# Nanobody substitutions against a bacterial HD-GYP domain-containing protein

Target sequence: MGYPRGLKGQEIPLAARIFAVVDVYDALTSDRPYRKAWPKEKALAYLQEQGGKQLDPEVVAAFLRLIQEASEP

Starting nanobody (numbered sequentially along the chain): QVQLQESGGGLVQAGGSLRLSCAASGSIDDLEHVTWYRQAPGKQREWVATMYFSGFTSYASSVEGRFTLSRDNAKNTVYLQMNSLKPEDTAVYYCNLLWDADEYWGQGTQVTVSS

All structures and outcomes here were computed, and none was checked by experiment.

## Positions across the CDRs

The first mutant combined Thr50His in the nanobody's CDR2 with Trp99Tyr in CDR3. The starting design, which served as the baseline, had no reliably modelled position on the target, so neither original residue had assignable contacts. The pair ranked worse and was dropped. Its placement was also uncertain, and the loss could not be pinned on either substitution.

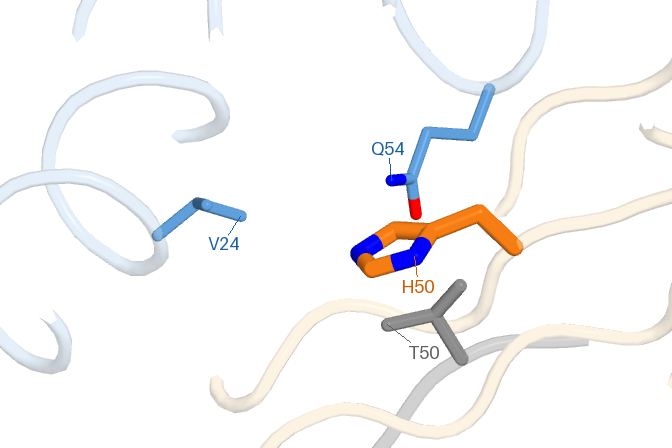
Thr50His near target Val24 and Gln54, with the old side chain in gray, the new one in orange and target residues in blue. Throughout, dashed lines are the polar contacts of just the one model drawn; the text follows the consensus of the predictions, so the two can differ.

Thr50Lys replaced the same small CDR2 residue with a long, positively charged one. It was predicted to be deleterious. The binding mode remained unresolved, so a poor fit for the extra length or charge was only a guess.

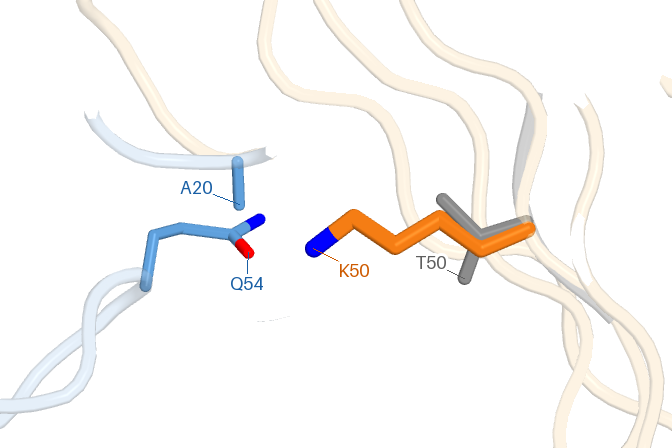
Thr50Lys near target Ala20 and Gln54, with the old binder overlaid on the new pose.

Thr35Val in CDR1 was paired with Asp102Ile in CDR3, exchanging polar side chains with no established partners for hydrophobic ones. This mutant scored about level with the baseline and was not kept. The added hydrophobic surface did not settle the nanobody onto a definite site.

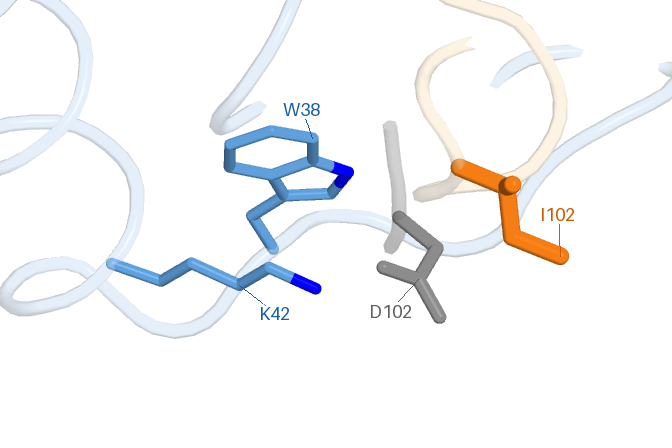
Asp102Ile beside target Trp38 and Lys42.

Ser54Pro altered a CDR2 serine whose contacts were still unknown. The prediction was that it would be harmful. Proline removes both the hydroxyl and the backbone NH and restricts loop shape, any of which might have mattered, but there was no dependable complex to judge from.

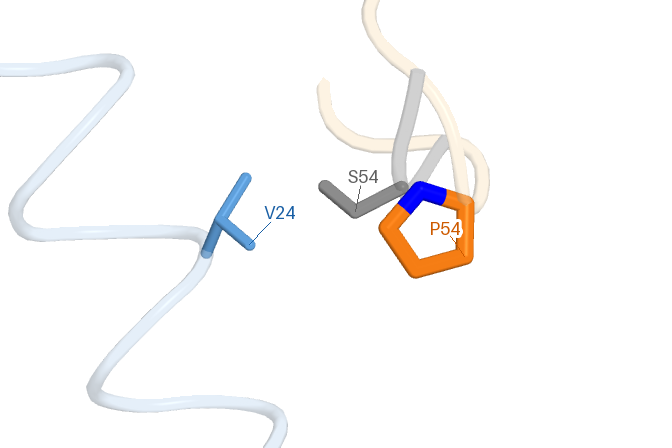
Ser54Pro near target Val24, with the old binder superposed on the new pose.

Trp99Ile put a branched aliphatic side chain in place of the large CDR3 aromatic, which likewise had no defined partner. It ranked worse, again without a trustworthy placement. Losing the broad indole surface was one possible cause.

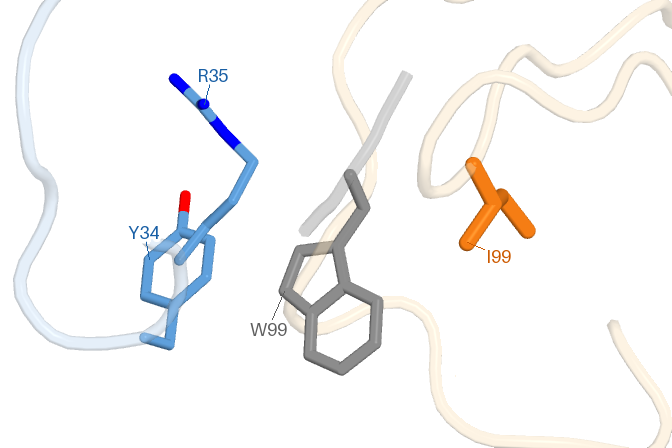
Trp99Ile next to target Tyr34 and Arg35.

Tyr52Asp turned a CDR2 aromatic of undetermined contacts into a short acid. The mutant scored below the baseline, so the starting sequence stood. No contacts could be trusted here either, though the result suggested that the ring was useful or the charge unwelcome.

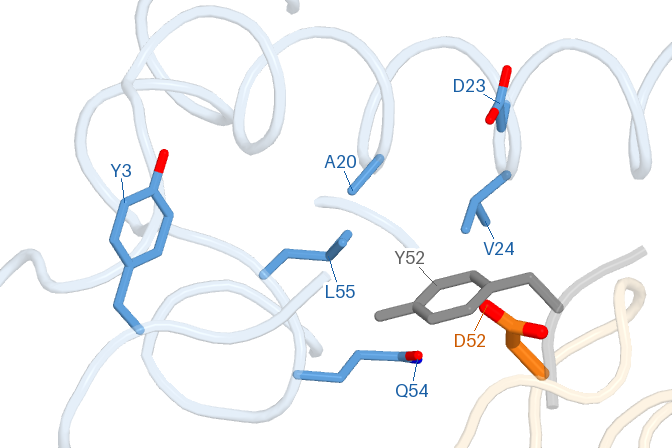
Tyr52Asp among target Tyr3, Ala20, Asp23, Val24, Gln54 and Leu55.

## CDR3 residues 101 and 103

Ala101Thr and Glu103Gln added a hydroxyl to CDR3 and removed a negative charge, at positions with no known contacts. Together they were predicted to be beneficial, and both were carried into the new baseline. The complex could now be modelled with confidence: Thr101 made a backbone hydrogen bond to target Lys42, and Gln103 rested against target Tyr46. A neutral amide may have been easier to accommodate than glutamate near target Glu49, but neither substitution was tested alone.

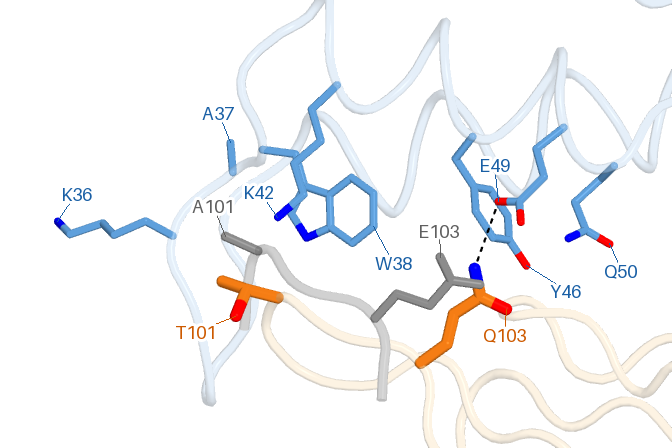
Ala101Thr and Glu103Gln with target Lys36, Ala37, Trp38, Lys42, Tyr46, Glu49 and Gln50.

## The edges and the middle of the interface

Thr57Leu changed a CDR2 residue that had no persistent contact with the target. It ranked better and joined the baseline. The leucine did not engage the target either, while nanobody Trp47 lost its contact with target Tyr3 and nanobody Ser54 lost its contact with target Phe19. The contacts did not explain the gain, which may have come indirectly through the shape of the loop.

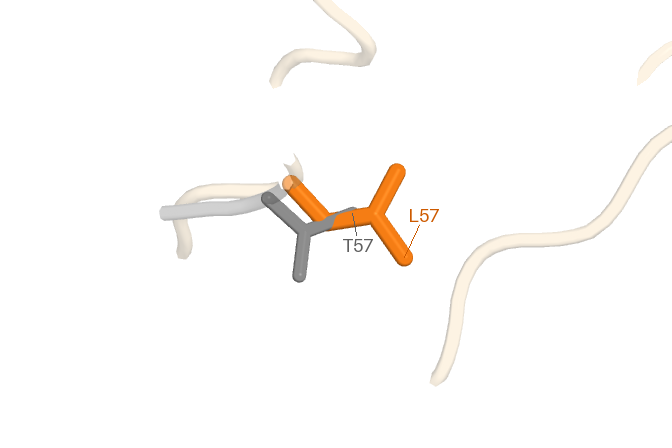
Thr57Leu, with no target residue close enough to be drawn.

The next mutant carried Tyr52Trp and Leu98Ala. In CDR2, Tyr52 had lain against target Ala20 and Val24 and hydrogen-bonded to the backbone of target Gln54. In CDR3, Leu98 had nestled among target Leu28, Trp38 and Tyr46. The mutant was predicted to bind far worse and was discarded. It no longer had a well-defined position on the target. Tryptophan may have crowded the first site, and alanine may have left a gap at the second, but their shares could not be separated.

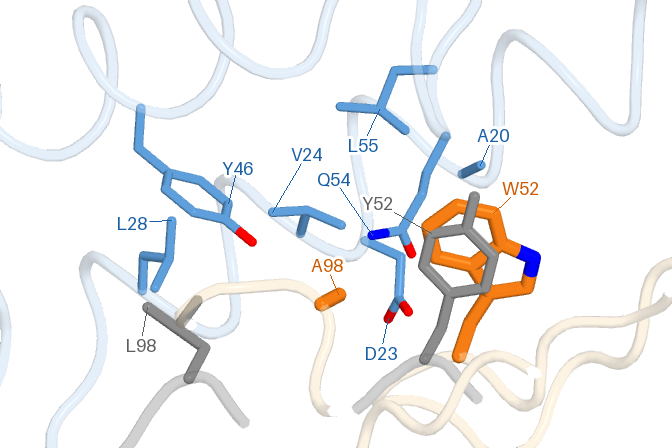
Tyr52Trp and Leu98Ala with target Ala20, Asp23, Val24, Leu28, Tyr46, Gln54 and Leu55.

Asp29Ile replaced a CDR1 residue that touched Tyr34 in a target loop. It was predicted to be neutral and was not retained. Ile29 made no lasting contact. Elsewhere, nanobody Ser54 met target Phe19, Thr101 met target Trp38, and Asp102 formed a salt bridge with target Lys42, while Gln103 lost a hydrogen bond to target Glu49. These shifts may have offset one another, or simply mattered little.

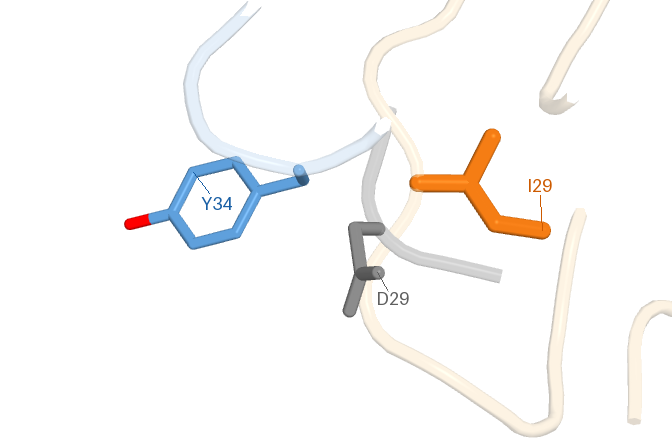
Asp29Ile beside target Tyr34.

Ser58Arg lengthened a CDR2 side chain that had only grazed target Ile12. The mutant scored far above the baseline and replaced it. Arg58 lay along target Arg17 and hydrogen-bonded to the backbone of target Gln54, although nanobody Leu98 lost contact with target Leu28. Reach was the likely explanation, since arginine could span a gap that serine could not and donate a hydrogen bond to a backbone carbonyl. The nearby positive charge of Arg17 was evidently tolerated in the model.

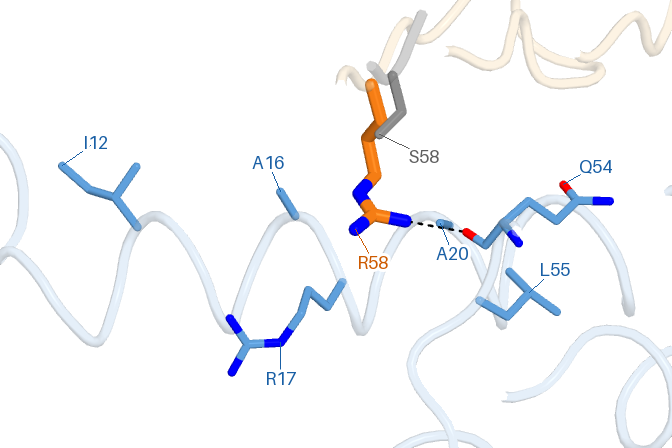
Ser58Arg with target Ile12, Ala16, Arg17, Ala20, Gln54 and Leu55.

## CDR1 and target Tyr34, Tyr46 and Gln54

His33Leu removed a CDR1 imidazole that hydrogen-bonded to target Tyr46 and Gln54. The substitution was predicted to be harmless, with no gain to carry forward. Leu33 made nonpolar contact with target Val24 and Tyr46. Nanobody Glu32 gained a salt bridge with target Arg35, and around target Gln54, nanobody Thr35 came into contact and Tyr52 added a hydrogen bond as Thr50 lost touch. The new packing and the neighbours' adjustments plausibly made up for the histidine's bonds.

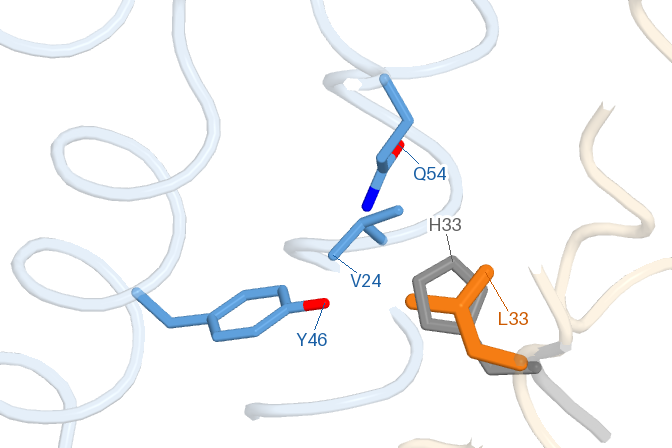
His33Leu with target Val24, Tyr46 and Gln54.

Asp29Ser put a small, uncharged residue at the position that touched target Tyr34. It ranked about the same, and Asp29 stayed. Serine kept the Tyr34 contact, and nanobody framework Tyr37 gained one with target Lys53. Taken with the isoleucine result, this suggested that position 29 needed neither its charge nor any particular shape.

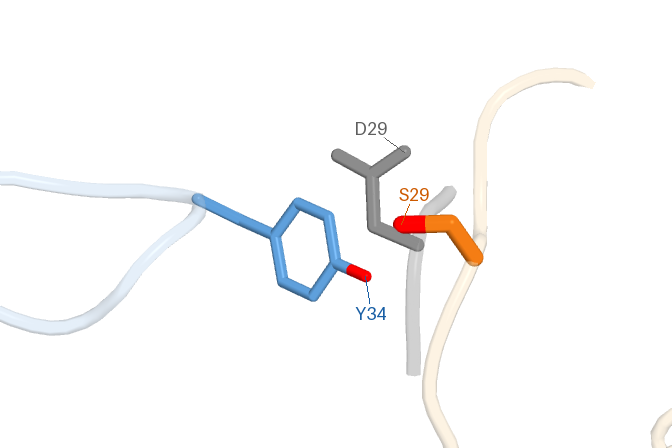
Asp29Ser beside target Tyr34.

## CDR2 and CDR3 along the target helices

Thr50Asn changed the CDR2 threonine that sat against target Gln54. This mutant was predicted to bind worse. Asn50 preserved the contact and even added a hydrogen bond to Gln54, so the contacts alone did not account for the decline. Lysine had also fared worse here, as had histidine in a double mutant, which suggested a preference for threonine's compact, β-branched shape.

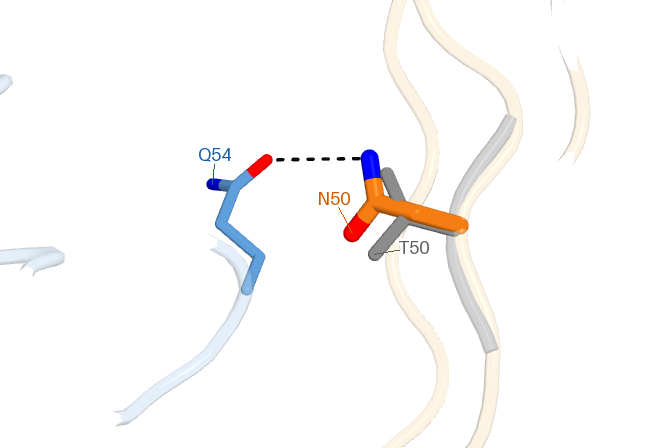
Thr50Asn next to target Gln54.

Phe56Tyr added a hydroxyl to a CDR2 ring that leaned on Ala16 and Phe19 in a target helix. The result scored below the baseline. Tyr56 touched the same residues, and nanobody Tyr37 picked up a contact with target Lys53. The hydroxyl found no hydrogen-bond partner on the target, so it may have been costly to shield from water beside this nonpolar patch.

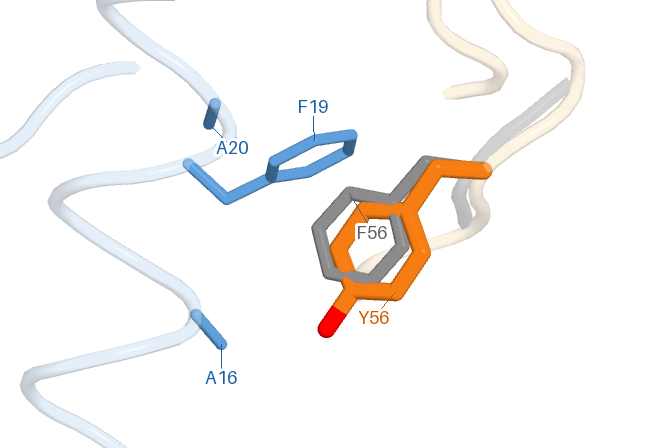
Phe56Tyr with target Ala16, Phe19 and Ala20.

Ser54Gln and Leu98Lys were introduced together. Ser54 had hydrogen-bonded to target Asp23 through both backbone and side chain, and Leu98 had been tucked against target Trp38 and Tyr46. The pair was predicted to be strongly deleterious, and the nanobody could no longer be placed reliably. Glutamine may have been too long to reproduce the serine's geometry, and lysine would have brought a charge into a hydrophobic site. Either or both could have been responsible.

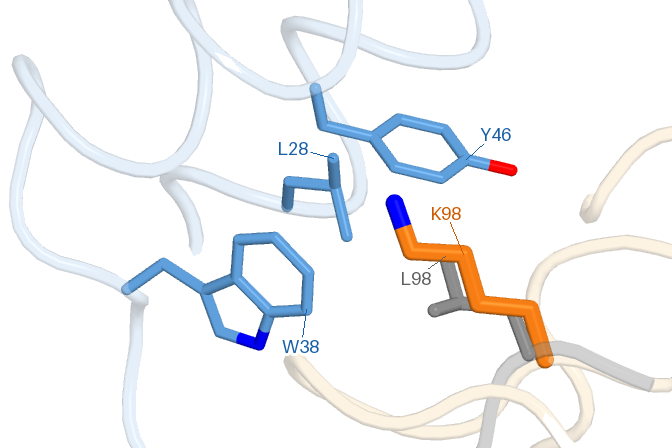
Leu98Lys with target Leu28, Trp38 and Tyr46, with the mutant overlaid on the earlier design's pose.

Tyr52Leu exchanged the tyrosine that covered target Ala20 and Val24, and bonded to the Gln54 backbone, for an aliphatic residue. It ranked far worse. Leu52 touched target Phe19 and Ala20, losing Val24 and the hydrogen bond. Its neighbours shifted too: nanobody Phe56 left target Ala16, and Arg58 traded target Arg17 for Ala20. New contacts from nanobody Ser54 to target Phe19 and from Leu98 to target Leu28 did not compensate. Hydrophobicity alone seemed insufficient here, and tyrosine's flat ring and hydroxyl probably helped hold CDR2 in place.

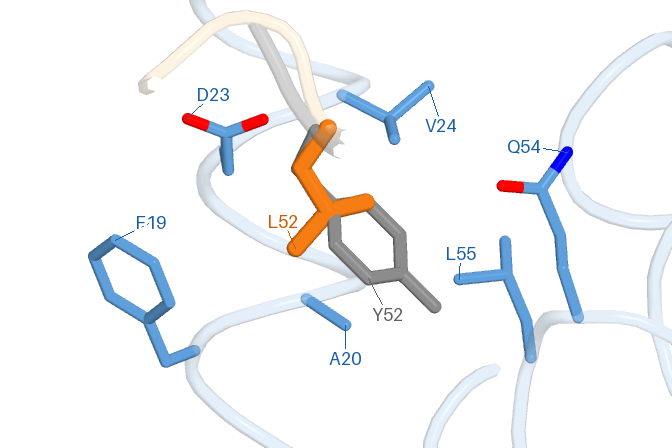
Tyr52Leu among target Phe19, Ala20, Asp23, Val24, Gln54 and Leu55.

Leu98Phe enlarged the CDR3 residue that sat against target Trp38 and Tyr46. It was predicted to be neutral, and leucine was kept. Phe98 held those contacts and also reached target Leu28, which nanobody Phe53 no longer touched. Nanobody Asp100 moved its backbone hydrogen bond from target Trp38 to Arg35, Tyr37 met target Lys53, Tyr52 met target Asp23, and Thr50 left target Gln54. The site apparently accepted a larger hydrophobe, but the ring seemed to redistribute contacts more than add to them.

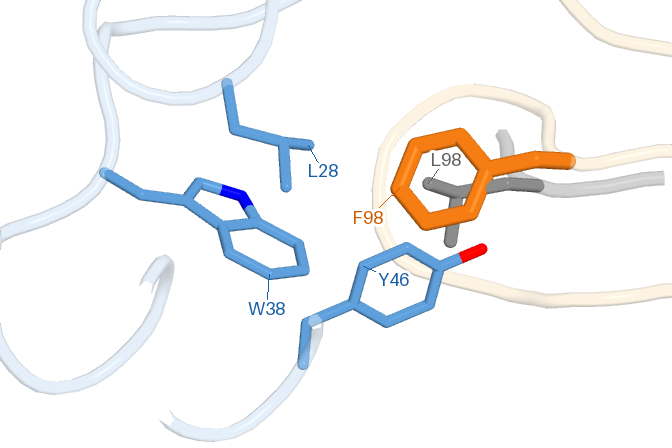
Leu98Phe with target Leu28, Trp38 and Tyr46.

## The whole interface

The best design carried Thr57Leu, Ser58Arg, Ala101Thr and Glu103Gln. It ranked far better than the starting nanobody and had a confidently predicted interface.

Final sequence: QVQLQESGGGLVQAGGSLRLSCAASGSIDDLEHVTWYRQAPGKQREWVATMYFSGFLRYASSVEGRFTLSRDNAKNTVYLQMNSLKPEDTAVYYCNLLWDTDQYWGQGTQVTVSS

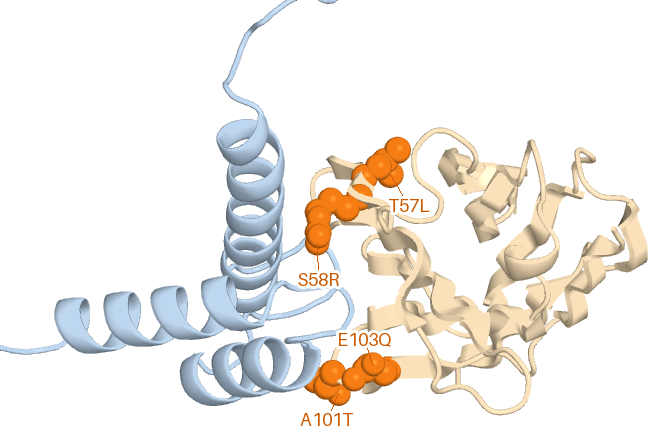
The final complex, with the target in pale blue, the nanobody in pale orange and the side chains that differ from the start as orange spheres.

The predictions favored a CDR2 that covered the target's helical surface from Ala16 to Leu28 with aromatic rings. Tyr52 lay over target Ala20 and Val24, Phe53 over Val24, Ala27 and Leu28, and Phe56 over Ala16 and Phe19. Polar anchors accompanied them: Ser54 bonded to target Asp23, while Tyr52 and the long Arg58 bonded to the backbone of target Gln54. That glutamine was also contacted by nanobody His33, Thr50 and framework Trp47.

In CDR3, the models favored a sizeable hydrophobe, leucine or phenylalanine, at position 98 against target Trp38 and Tyr46. They also favored keeping Trp99, which lay against target Tyr34, and adopting Thr101 and Gln103 as a pair. Leucine was preferred to threonine at 57 despite making no steady contact. CDR1 was more forgiving, accepting isoleucine or serine at 29 and leucine at 33.

The predictions argued against leucine or aspartate at 52, proline at 54, tyrosine at 56, isoleucine at 99, and lysine or asparagine at 50. Alanine and lysine at 98 also looked risky, although each was tested only alongside another substitution.